Designing a minibinder against an Oceanospirillales metal-binding protein

The target is a metal-binding protein from Oceanospirillales, or possibly one domain of it.

Target sequence: MARTVHGRKVLMMVLESGRHWPRAELVQEMADKFGADSTFHTCSVQALSANDLIDLFVGKGKMVESDEGLFIDAGKMCSGNHAEGHRCGGHQH

Starting sequence of the 90-residue minibinder: SRRKERFFRRYARRLRRVFEGAPSEVMREIFRELIRRIRRALPTLSMIEILREIFRTFRRLVEERRGRLSERDLRFWREAYERQQEIVFD

Predicted starting complex, target first:
Amino acid sequence: MARTVHGRKVLMMVLESGRHWPRAELVQEMADKFGADSTFHTCSVQALSANDLIDLFVGKGKMVESDEGLFIDAGKMCSGNHAEGHRCGGHQH
Amino acid sequence: SRRKERFFRRYARRLRRVFEGAPSEVMREIFRELIRRIRRALPTLSMIEILREIFRTFRRLVEERRGRLSERDLRFWREAYERQQEIVFD
């Protein structure tokens, strides 16, 4: 049975790791931690693959993809949080 | 910096609202101590270190008081920990 996992669990994992993650390595860790057949979701988007979730986060600025891998840039992440006023969550997100 | 201060004010405001539903004085003590410790850390830690410290300190404060926590307290803190993640990431 496929699980659905909220995307911020991945953000939490990357934040706590303190490291840059090559994309393939992060995808593998997501499969290992949450299950190989898991899908991911955010407040506004459902049924994402691991790579789709990563692309979403990079596009929103919640992660940065560099030559050294994926990481969280606190400045960009906090600006992104600050700028997200339009989604379902104001009260629950 | 100005960015850290703005983040901290928003974070504290949102988390205070969560803790208005706290089921016990022990949980309110944890909230007050969490805010105090993070406020004290603002001048010395980078933004990324503050983000990590928030979660680490919350876990430590709960663990330090484990003998005083009811099952109702434990349910509340799990929910508050999830809400903390929402406040930081969403």

The site is mostly helical. One stretch of the target supplies Arg8, Lys9, Leu11, Met12, Leu15 and Glu16, another supplies Ala74, Gly75, Met77, Cys78 and Asn81, and loops add residues such as Lys62 and Ile72. The starting binder meets this surface with its third and fourth helices. All structures are computed, and each outcome comes from comparing modelled interfaces, with nothing measured.

The first mutant, R59K, is predicted to be tolerated. On the binder's third helix, lysine makes the same salt bridge to target Glu16 as arginine, so either positive side chain seems to serve. The starting design remains the running best.

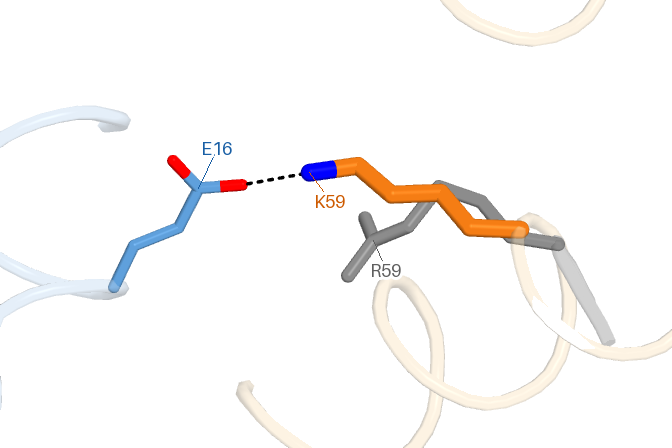
R59K beside target Glu16, with the old side chain in gray, the new one in orange and the target in blue. These views use one predicted model apiece and draw its polar contacts as dashes; the text goes by what most predictions agree on, which may be fewer bonds.

R52S is less likely to bind, by the model. Binder Arg52, also on the third helix, lies against target Leu15 and hydrogen bonds to its backbone. Serine, probably too short for either job, only grazes that leucine, and binder Leu51 also loses contact with target Cys78. Arginine stays.

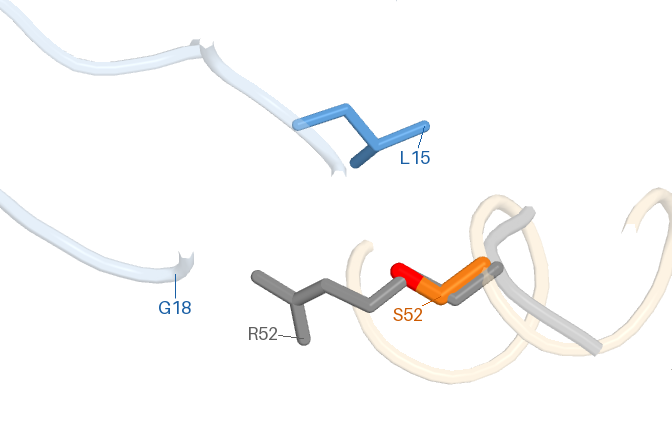
R52S with target Leu15 and Gly18.

R3E makes no real difference in silico and is set aside. Arg3, on the binder's first helix, merely brushes target Gly75 and Ser79, and glutamate makes no lasting contact. There was apparently little to lose by reversing the charge.

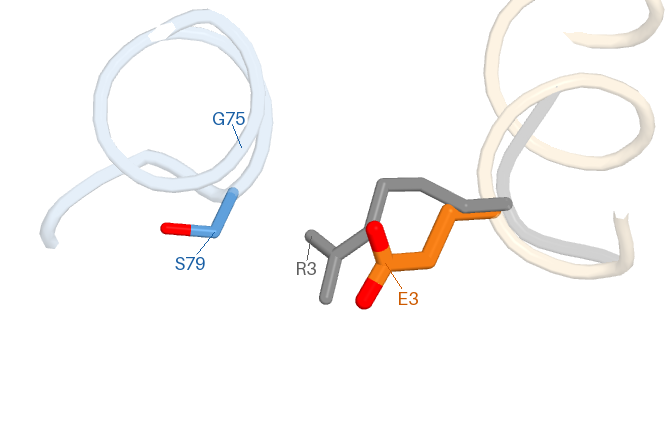
R3E with target Gly75 and Ser79.

R3M is a predicted gain. Where arginine skimmed the surface, methionine settles against target Gly75 and Cys78. Glycine has no side chain and cysteine is small and fairly nonpolar, so a flexible hydrophobic residue plausibly covers them better than a charged one. This becomes the running best.

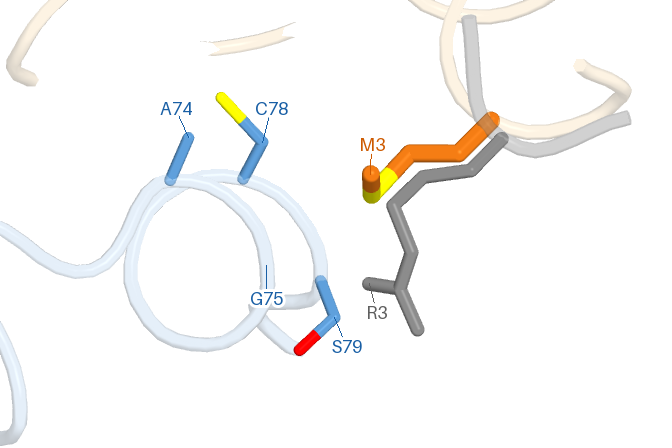
R3M with target Ala74, Gly75, Cys78 and Ser79.

M47F outperforms that design in silico. Met47, on the binder's third helix, rests on target Ala74 and Cys78. Phenylalanine keeps both and extends to Gly75, while binder Leu51 recovers the contact with target Ala74 that it had at the start. A broad, flat ring probably suits this patch of small residues, and it is carried forward.

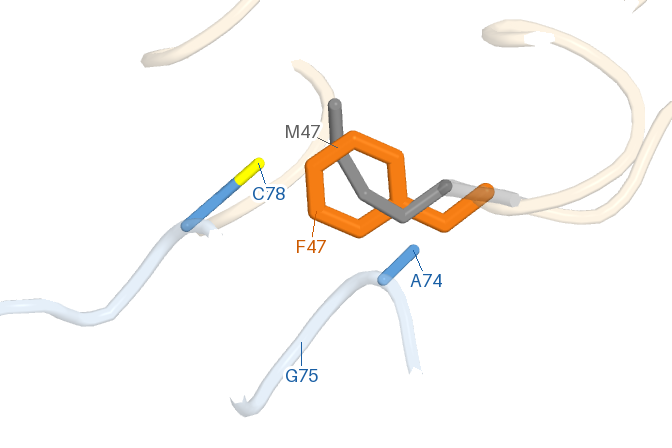
M47F with target Ala74, Gly75 and Cys78.

E82Q/E86P brings a large predicted loss and is dropped. In the running best, both glutamates on the binder's fourth helix pair with target Arg8, and Glu82 also reaches target Lys9. The model cannot place the mutant reliably, so its contacts are unknown. Removing the negative charges may matter, as may putting proline into a helix, and the two cannot be separated here.

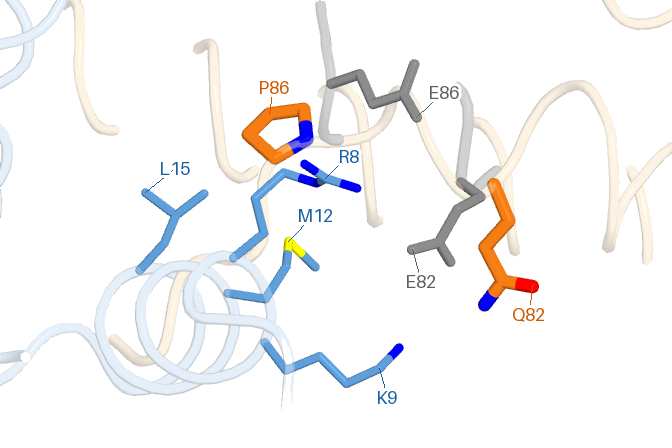
E82Q/E86P laid onto the earlier design's pose, with target Arg8, Lys9, Met12 and Leu15.

R60E leaves the prediction about where it was. Although it sits on the binder's third helix, neither side chain engages the target steadily, which probably explains the indifference. The running best is unchanged.

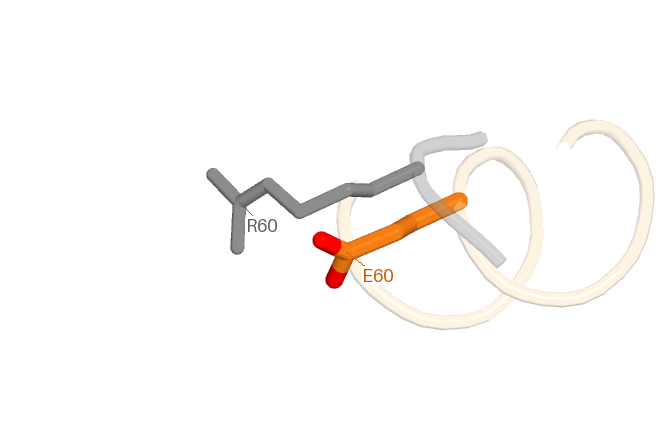
R60E, with no target residue near enough to draw.

R52L/E86M underperforms in silico and is not kept. Binder Leu52 touches target Leu15 and Glu16, but its side chain cannot donate the hydrogen bond that arginine did. Binder Met86 still lies against target Arg8, without the salt bridge. Each substitution preserves packing while giving up a polar interaction, and either could be responsible.

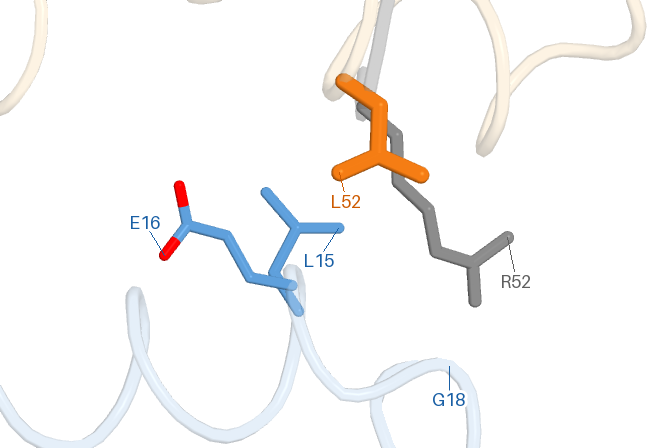
R52L with target Leu15, Glu16 and Gly18.

R52V is predicted to be damaging, so arginine is retained. Valine stays in contact with target Leu15 but makes no bond to its backbone, suggesting that nonpolar contact alone is not enough here.

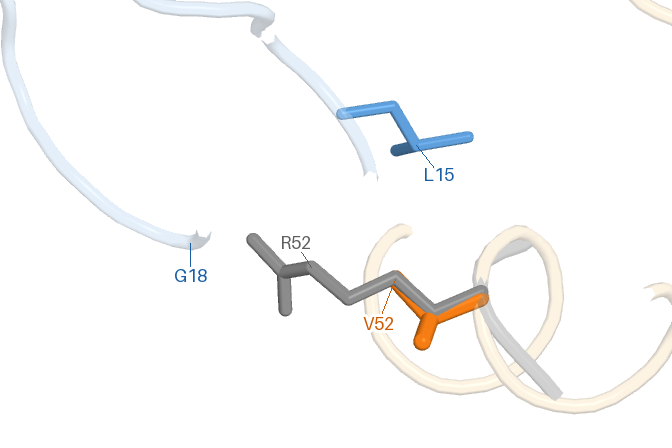
R52V with target Leu15 and Gly18.

M3Q/R14Q is neutral by the model. Binder Met3, which now rests on target Gly75 and Ser79, gives way to a glutamine that both touches Gly75 and hydrogen bonds to its backbone, perhaps an even trade. Position 14, further along the first helix, has no stable target contact before or after. Neither substitution is adopted.

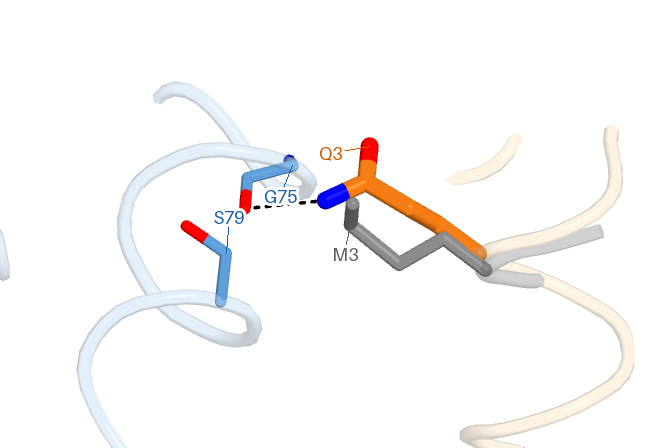
M3Q with target Gly75 and Ser79.

L34H/R65Y is predicted to be advantageous. These positions, on the binder's second and third helices respectively, make no consistent contact with the target in either design. A hydrogen bond appears elsewhere, between binder Gln85 and target Lys9, which could reflect a small adjustment of the helices. The contacts offer no direct explanation, and neither substitution can be credited alone. Both join the running best.

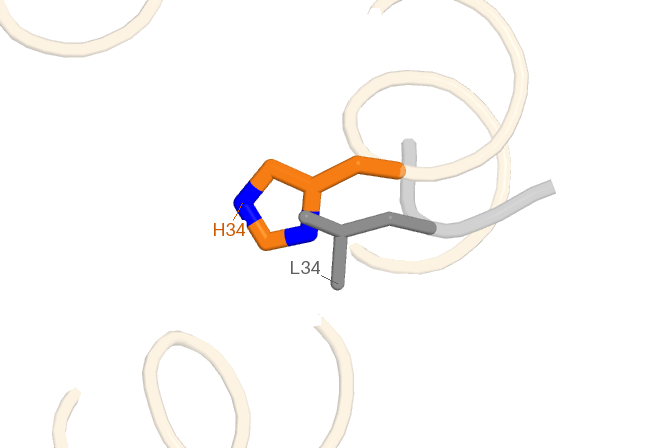
L34H, with no target residue close enough to show.

With R52K the design is less likely to bind, by the model, and the running best stands. Lysine keeps the positive charge and the contact with target Leu15, yet lacks the hydrogen bond to its backbone. Serine, leucine and valine lacked it too, so the likeliest reading is that this position depends on the reach and geometry of arginine's guanidinium group.

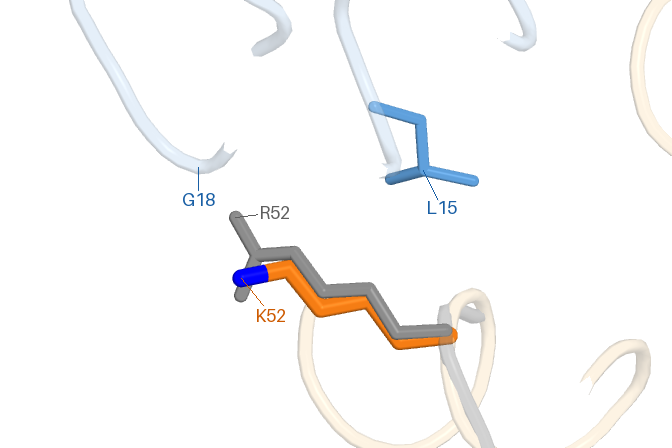
R52K with target Leu15 and Gly18.

R14E/F47L comes out as a predicted loss and is discarded. Binder Glu14 gains a salt bridge to target Arg87, but binder Leu47 covers only target Ala74 and Cys78, giving up Gly75. The bond from binder Gln85 to target Lys9 also disappears. Losing the ring is a reasonable suspect, since methionine likewise missed Gly75, though the pair does not isolate it.

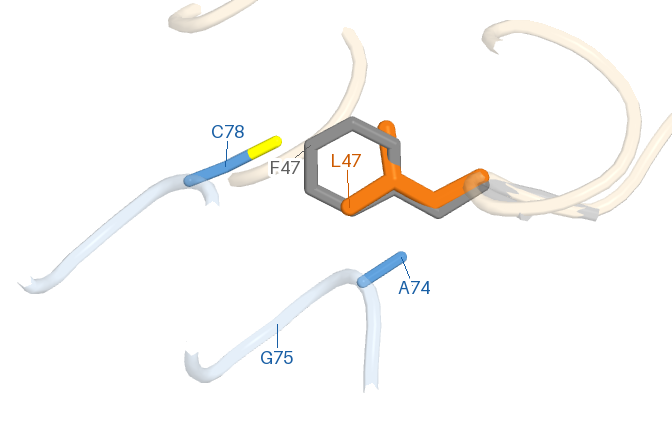
F47L with target Ala74, Gly75 and Cys78.

F55V is predicted to be severely damaging. Phe55, on the binder's third helix, lies across target Met12 and Leu15, whereas valine touches Met12 and Glu16 and loses Leu15. Elsewhere, binder Phe47 leaves target Gly75, binder Phe89 leaves target Arg8, and binder Arg83 comes close to the like charge of that same Arg8. The ring therefore seems to help seat the whole interface, and it stays.

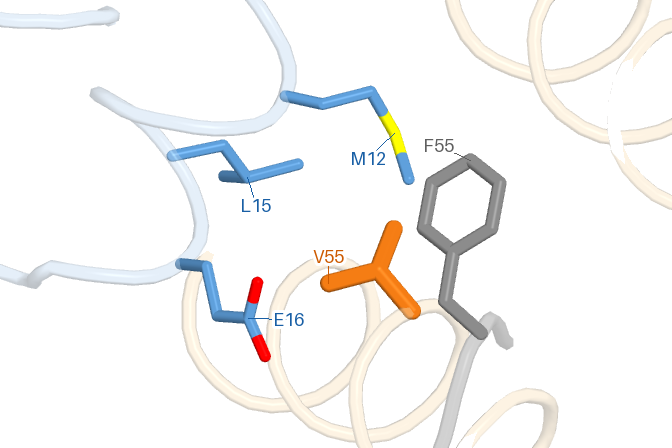
F55V with target Met12, Leu15 and Glu16.

F89K makes binding far less likely, by the model. Phe89, on the binder's fourth helix, nestles among target Arg8, Leu11, Met12, Leu15 and Met77, with a backbone hydrogen bond to target Lys62. No dependable arrangement emerges for the mutant, presumably because a charge is costly in such a hydrophobic hollow, especially beside an arginine. Phenylalanine is kept.

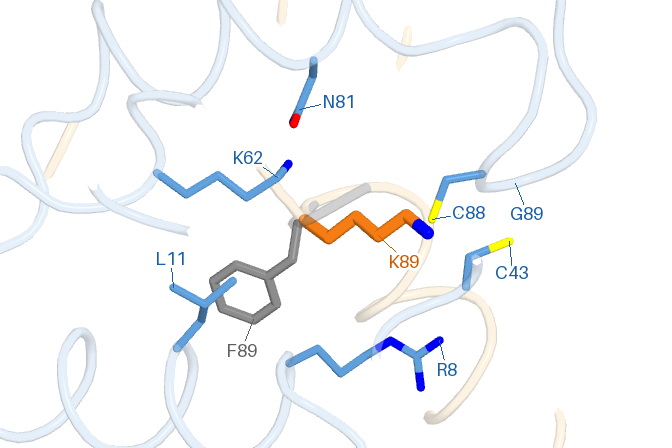
F89K superposed on the earlier design's pose, with target residues including Arg8, Leu11, Lys62 and Asn81.

V88D underperforms by a wide margin in silico and is rejected. Binder Val88 has a backbone hydrogen bond to target Asn81, and where the mutant would sit is uncertain. Aspartate has the same backbone, so that contact does not explain the result. A charge here might disturb the end of the fourth helix and the neighbouring Phe89.

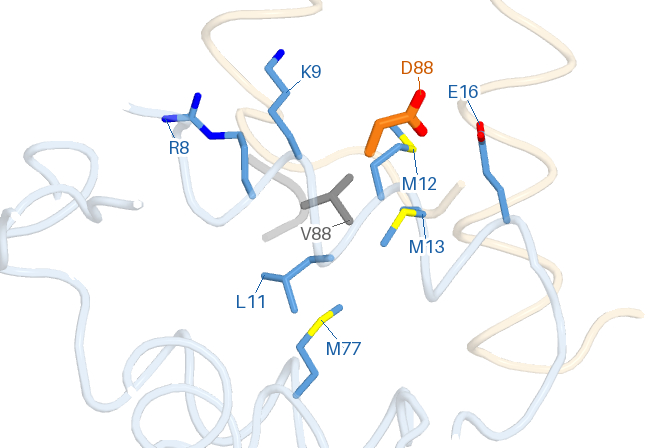
V88D laid onto the earlier design's pose, with target residues including Arg8, Leu11, Met12 and Met77.

I48V/F55Y gives a large predicted loss and is not carried forward. On the binder's third helix, Ile48 spans target Leu15, Ile72 and Ala74, while Phe55 covers target Met12 and Leu15. The model finds no convincing placement for the mutant. Valine may leave a gap, or tyrosine may push a hydroxyl into nonpolar surroundings, but neither can be blamed individually.

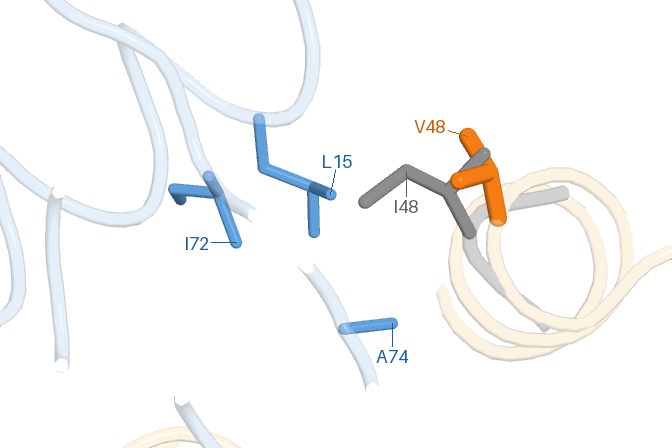
I48V superposed on the earlier design's pose, with target Leu15, Ile72 and Ala74.

The best design overall carries R3M/L34H/M47F/R65Y. It far outperforms the start in silico, and its interface is predicted with confidence.

Final sequence: SRMKERFFRRYARRLRRVFEGAPSEVMREIFREHIRRIRRALPTLSFIEILREIFRTFRRLVEEYRGRLSERDLRFWREAYERQQEIVFD

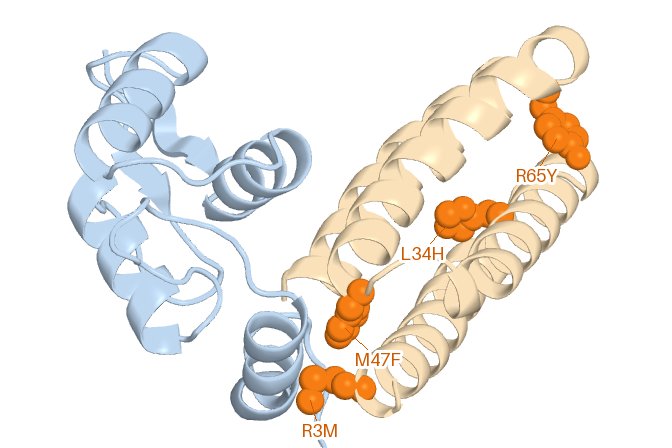
The final complex, with the target pale blue, the binder pale orange and the side chains that differ from the start as orange spheres.

Against this target, the predictions favor a hydrophobic core in which binder Phe55 and Phe89 cover target Met12 and Leu15, with binder Ile48 and Leu51 alongside. The target's Ala74, Gly75 and Cys78 patch is best served by an aromatic ring at binder position 47, helped by methionine, or apparently glutamine, at position 3. Around the core, the model prefers arginine at 52 for its bond to the backbone of target Leu15 and accepts arginine or lysine at 59 opposite target Glu16. The favored design also keeps binder Glu82, Gln85 and Glu86 facing target Arg8 and Lys9.

The predictions argue against shrinking binder Phe55, replacing Arg52 even with lysine, or introducing aspartate at 88 or lysine at 89. More tentatively, because these changes came in pairs, they discourage removing the fourth helix's interface glutamates, putting proline in that helix, using leucine at 47, or combining valine at 48 with tyrosine at 55.